Edits to a minibinder against translation initiation factor IF-3

The target was translation initiation factor IF-3 from Candidatus Roizmanbacteria, possibly just one domain of it.

Target sequence: MRRSPSKKDIRRRSIRVNDEIRAPQVRVLDDQNKQVGLMSSYEALVEARKRGIDLVEIAPKAVPPVVKLIELNKYLYLLAKKEKNESHGKTEVKEIKLGLFVAENDATRLALRAKEFLEKNHQVKLSLWLKGRQLELKQEARAFLTRFIAQVGIAKTVSEPVMQGKVLRVIITQQK

Starting binder: SDETDEIFEEFLGNMIKFFQEYMMEGDYDAYYDFLELVDIIEDMPDLSPRQRRRFRRLVRRYRRMMNQ

The two are predicted to dock like this:
């Protein structure tokens, strides 16, 4: 079973090295990113062995694949350093749809679901749908959202709730 | 040179493809290959000023999109 991705989890893909690299053509770079040439993976491996260094596949999805003449441990160190310097993984905005008179048990379940999303570093868009004459109950709708957000417990609003057609919307994020 | 131009277009084409795969499918292998291609192109020595400007503009736009 695959875990939900994070930057650390994504780096668990295997990195092919040396004779694990099998391609009719690869683009070969040295450890300073200078062009060495376009050649078969076998020819690239011969070049790596001549230099007493590893052949590491750094961009397997490229066409042709990109490989580098570099010590494996040095590459892994530089890769880990690069990962620390990048932003955290992709934050998604998850939507939770609400009704003004949703039952208490359902509201509790939805609040727990919102909390789970926030704990996973997602934002949550709360969409409160107002039907028919409920559109006249804007103060009650805002009060419901305030209570719902309080029930989530670890949430703060990004901005004030906004009415968009028949839907009162607010984005919430995790309170530190 | 003609060879440098061909290699630049190859790397730039791959870079664009990887960004699209990351943004459309959440493919983090593509994200990390995108980062490698950015580093490689940054280090290319003989790009024209026009090529460098196109590259830097794309990278700046892509990094903004990833932060939204």
């Amino acid at each position: 079973m695959r875990r939900s991705p994070s930057k650390k989890d994504i780096r668990r893909r295997s990195i092919r090295v040396n004779d694990e690299i099998r391609a009719p053509q690869v683009r070969v770079l040295d450890d300073q990113n200078k062009q060495v040439g376009l050649m078969s993976s076998y020819e690239a491996l011969v070049e790596a062995r001549k230099r007493g260094i590893d052949l590491v596949e750094i961009a397997p999805k490229a066409v042709p694949p990109v490989v580098k003449l570099i010590e494996l441990n040095k590459y892994l160190y530089l890769l880990a350093k690069k990962e620390k310097n990048e932003s955290h993984g992709k934050t998604e905005v998850k939507e939770i749809k609400l009704g003004l008179f949703v039952a208490e048990n359902d509201a509790t379940r939805l609040a727990l679901r919102a909390k789970e999303f926030l704990e996973k570093n997602h934002q949550v868009k709360l969409s409160l749908w107002l039907k028919g004459r409920q559109l006249e109950l804007k103060q009650e709708a805002r009060a419901f959202l305030t209570r719902f957000i309080a029930q989530v417990g670890i949430a703060k609003t990004v901005s004030e709730p906004v009415m968009q057609g028949k839907v009162l919307r607010v984005i919430i994020t995790q309170q530190k | 040179s003609d060879e440098t131009d061909e290699i630049f277009e190859e790397f730039l084409g791959n870079m664009i493809k990887f960004f699209q795969e990351y943004m459309m499918e959440g493919d983090y292998d593509a994200y990390y290959d995108f980062l490698e291609l950015v580093d490689i192109i940054e280090d290319m020595p003989d790009l024209s000023p026009r090529q460098r400007r196109r590259f830097r503009r794309l990278v700046r736009r892509y990094r903004r999109m990833m932060n939204q």

Every structure and outcome here was computed, and none was measured in a lab.

The first trial combined E10M, L35P and D43E, and predicted affinity was lower than for the starting design, which remained the reference. In the binder's first helix, methionine kept E10's packing against target P64 but could not keep its salt bridge to target R27. In the second helix, proline gave up L35's contacts with target K82 and E86, while E43 still hydrogen-bonded to target N33. The binder also shifted. Either the lost charge or the proline, which tends to disrupt helices, could have been responsible.

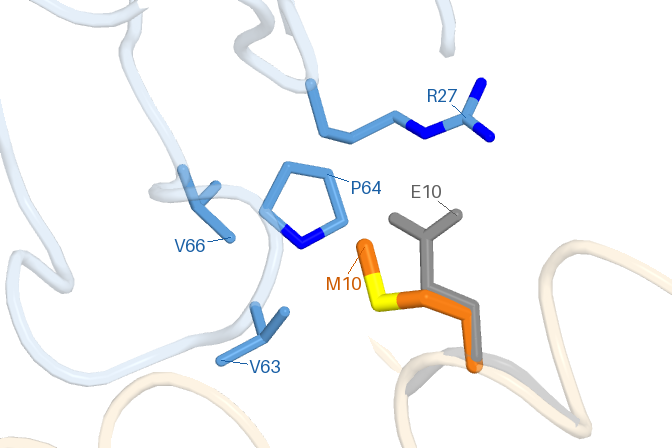
E10M near target R27, V63 and P64, with the old binder overlaid on the new pose, the old side chain gray, the new one orange and target residues blue. Here and below, any dashes link polar atoms that lie close in one sampled model; only those that persist from model to model count as bonds in the text.

With F11Q, Y32W and L37F, predicted affinity was far lower. Binder F11 had rested against target R27 and binder Y32 against target I10 and E83, while binder L37 had only grazed target A59. The variant could not be placed reliably, so there were no new contacts to show whether the polar swap or the bulkier rings were to blame.

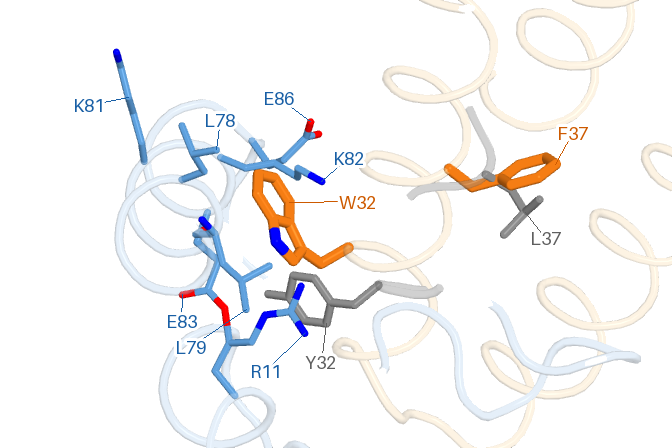
Y32W and L37F, overlaid on the earlier pose, near target R11, L79, K82 and E83.

Y28K gave higher predicted affinity and became the reference. The tyrosine, early in the binder's second helix, had leaned on target P5 and I10, whereas lysine made no lasting contact. A salt bridge from binder R63 to target E86 disappeared too. These losses do not explain the gain, but they suggest that neither contact was essential.

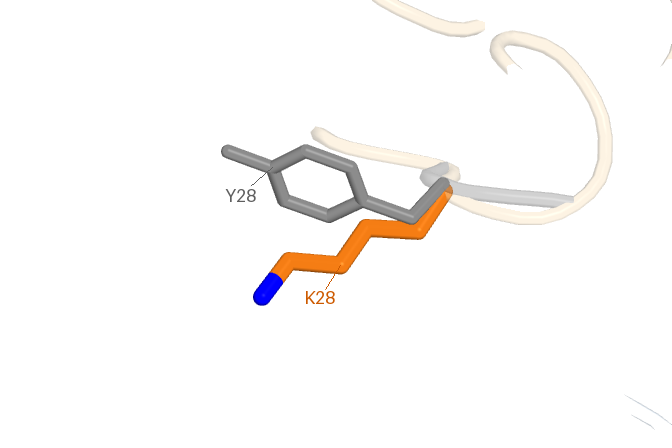
Y28K, with the old binder overlaid on the new pose and no target residue close enough to draw.

Y32L, E36T and I40L came next, and predicted affinity was higher, so all three entered the reference. Along the binder's second helix, L32 packed against target R11, where tyrosine had by then only brushed target R13. T36 kept the contact with target I58 but gave up glutamate's hydrogen bond to target Y75 and salt bridge to target K82. In the shifted pose, binder L40 reached target N33 and I58 as well as L29. Better coverage of the hydrophobic L29 and I58 patch may have helped, though no single edit could be credited.

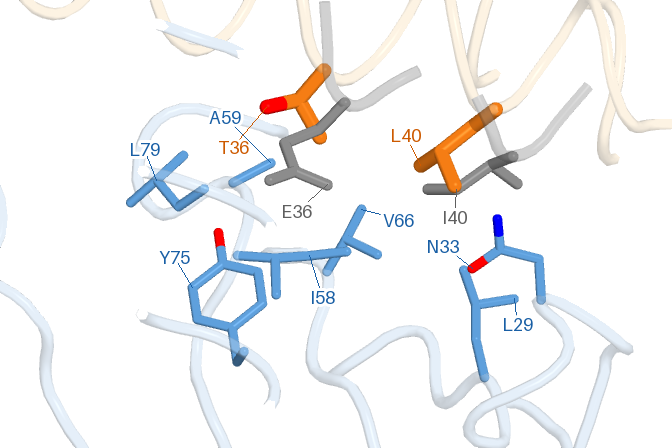
E36T and I40L near target L29, N33, I58 and Y75.

For Y22K, A30Q and D33W, predicted affinity was much lower. Binder Y22 had touched target P5, and binder A30 had sat against target K61. Binder D33 had nestled against target A59 and P60, hydrogen-bonding to the K61 backbone. No trustworthy pose emerged. Larger side chains may have crowded this target loop, but the three edits were not separated.

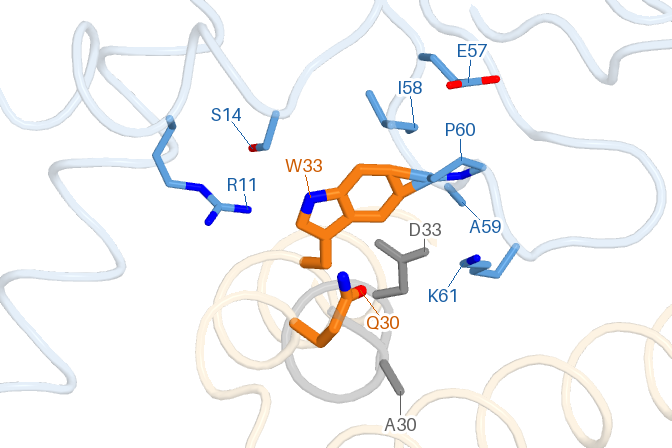
D33W and A30Q near target A59, P60 and K61.

E10S left predicted affinity about the same, and the reference stood. Serine replaced the salt bridge to target R27 with a hydrogen bond and lost the packing on target P64. However, binder E6, one helical turn away, formed its own salt bridge to R27, which may have compensated.

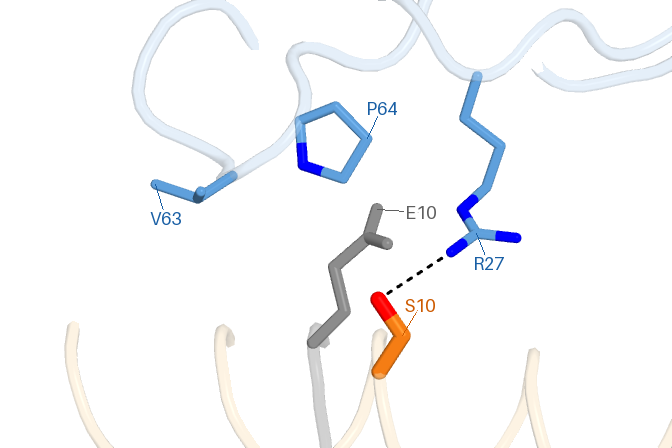
E10S near target R27, V63 and P64.

Predicted affinity was far lower with L40H. Histidine hydrogen-bonded to target N33 and K68 and still touched target I58, but no longer packed against target L29. The binder moved, and its D43 took over the salt bridge to target K82 from its D39. The new hydrogen bonds apparently could not make up for putting a polar ring on a hydrophobic patch.

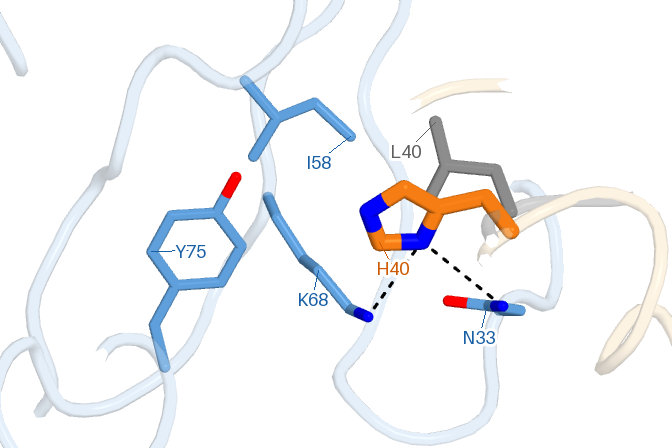
L40H near target N33, I58 and K68, with the old binder overlaid on the new pose.

D33Q made little difference to predicted affinity and was not kept. Despite a shift in pose, glutamine preserved the packing on target A59 and P60 and the hydrogen bond to the target K61 backbone, and added packing against K61. That suggests a hydrogen-bonding side chain could serve here without a negative charge.

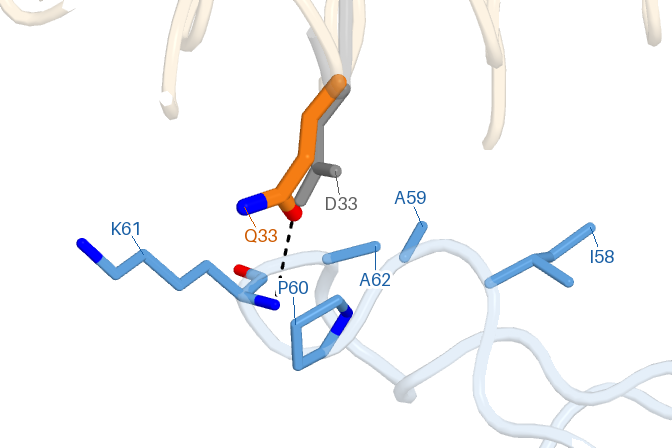
D33Q near target A59, P60 and K61.

After Y31W, predicted affinity was essentially unchanged, as was the reference. The tyrosine, in the binder's second helix, had hardly reached target P5. Tryptophan packed against target S4 and P5 and hydrogen-bonded to the P5 backbone, but the binder shifted and its D39 lost contact with target K82. Gains and losses may have cancelled.

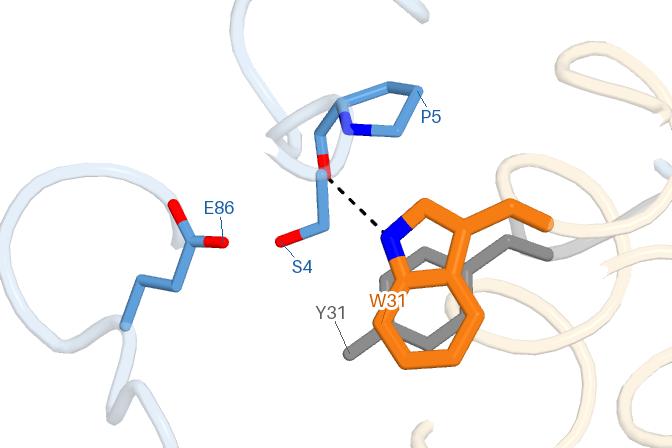
Y31W near target S4, P5 and E86.

I7G gave far lower predicted affinity. Isoleucine, in the binder's first helix, had packed against target Q35, while glycine scarcely touched target Q35 or R27. As the pose changed, binder F11 gained contacts, but binder D27 lost its salt bridge to target K61 and binder D33 its hydrogen bond to that residue's backbone. Removing the side chain may have unseated the helix, and glycine also makes helices less stable.

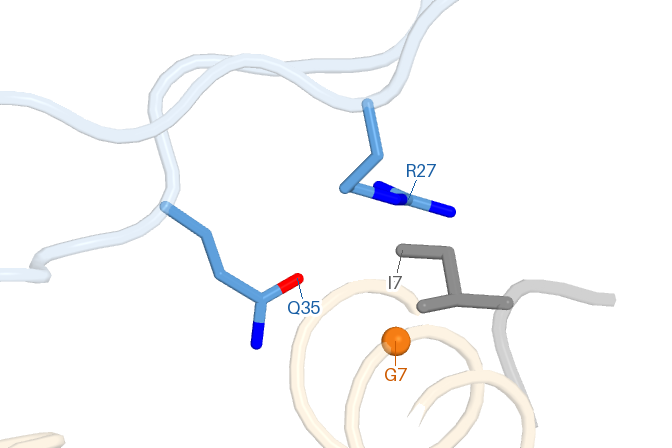
I7G near target R27 and Q35.

When F18S, T36A and R64A were tried together, predicted affinity was lower. Binder F18, in the first helix, had covered target K61 and A62, and serine held neither. Binder A36 still packed against target I58, and binder position 64, in the third helix, made no stable contact before or after. The lost packing at position 18 was a plausible cause, though it was not isolated and the pose also moved.

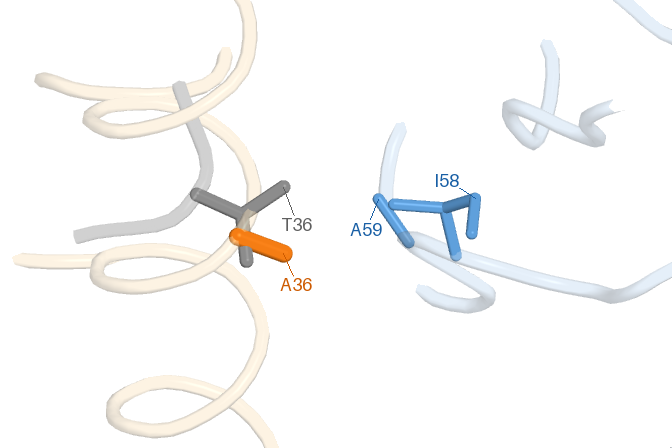
T36A near target I58 and A59.

With E10Q, predicted affinity was much lower. Glutamine is nearly glutamate's shape but uncharged, and it made only a hydrogen bond to target R27 and lost the contact with target P64. Unlike with serine, no salt bridge from binder E6 appeared. Together, the variants suggest that R27 needed an acidic partner, which could come from either binder position.

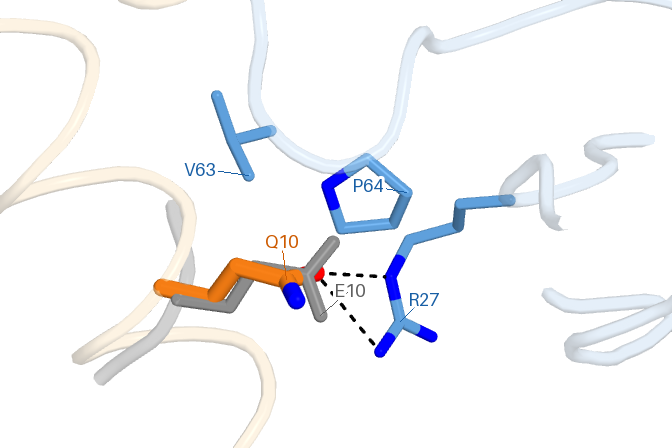
E10Q near target R27, V63 and P64.

I7N also left predicted affinity far lower. The isoleucine that had lain against target Q35 became a small polar residue, and the complex could not be modelled with confidence. Taken with the glycine result, this points to a need for hydrophobic bulk at binder position 7.

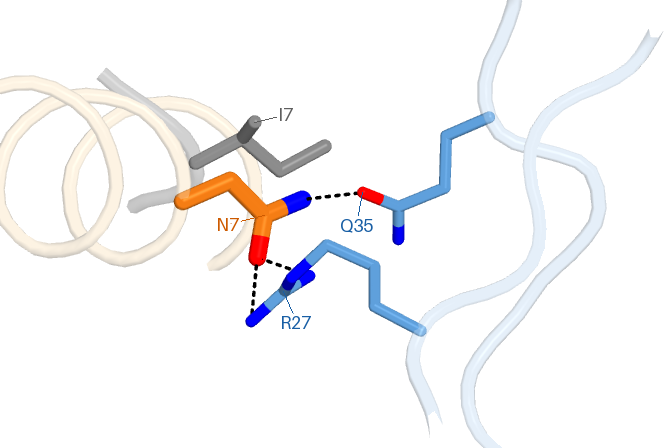
I7N near target R27 and Q35.

Predicted affinity was lower for L32V. Binder L32 had packed against target R11, and the shorter valine lay against target R13 instead. That switch alone does not clearly explain the drop. Valine's shorter reach or its weaker preference for helices may have mattered.

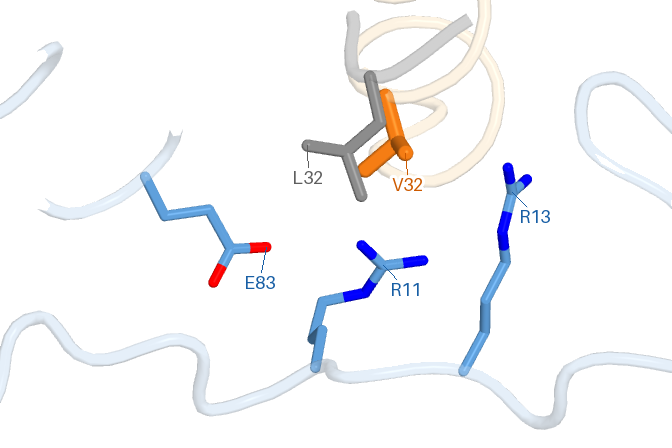
L32V near target R11, R13 and E83.

F18L gave higher predicted affinity and became the reference. Leucine kept phenylalanine's contact with target K61 and let go of target A62, while D27 in the binder's loop added packing to its salt bridge with K61. A smaller hydrophobic side chain may have fitted better along the lysine's carbon chain, where the earlier serine had made no steady contact.

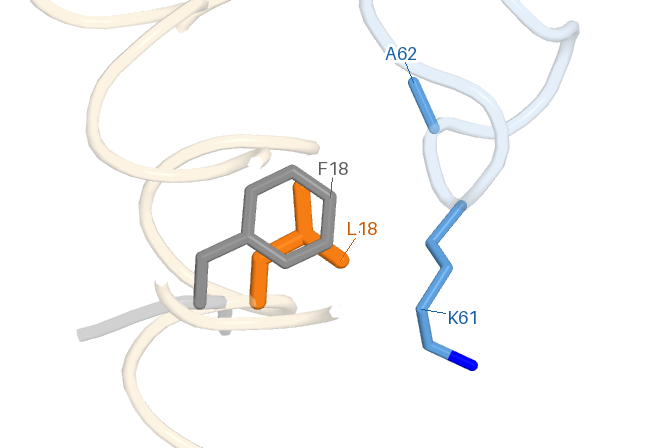
F18L near target K61 and A62.

The best design overall carried F18L, Y28K, Y32L, E36T and I40L. Its predicted affinity was far higher than that of the starting design, and its interface was modelled with confidence.

Final binder: SDETDEIFEEFLGNMIKLFQEYMMEGDKDAYLDFLTLVDLIEDMPDLSPRQRRRFRRLVRRYRRMMNQ

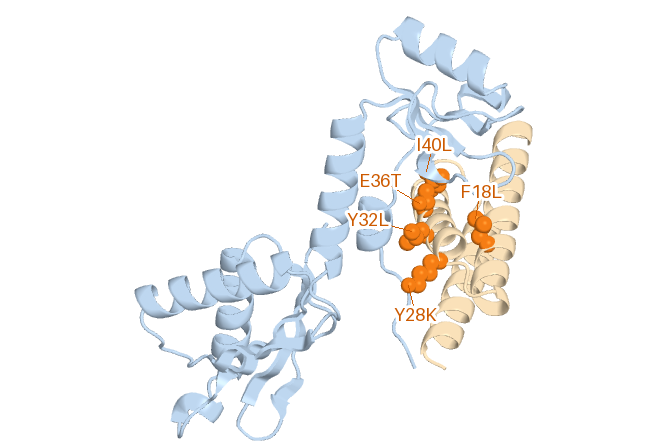
The final complex, with the target pale blue, the binder pale orange and side chains that differ from the start as orange spheres.

Against this target, the predictions favored hydrophobic side chains at binder position 7 against target Q35 and at position 40 against target L29 and I58, with leucine at 18 against target K61 and at 32 near target R11 and R13. They also favored an acid facing target R27, supplied by binder E10, and accepted aspartate or glutamine at binder 33 to hydrogen-bond to the target K61 backbone. Other contacts in the best model were not tested singly: binder F11 on target R27, binder N14 on target A62 and V63, binder A30 and D27 on target K61, binder T36 on target I58, and binder D39 on target K82.

The predictions argued against glycine or asparagine at binder position 7, glutamine at 10, valine at 32 and histidine at 40. Proline at binder 35 and tryptophan at 32 or 33 were suspect, but appeared only in combinations. Extra contact with the target's N-terminal stretch around P5 brought no clear predicted benefit.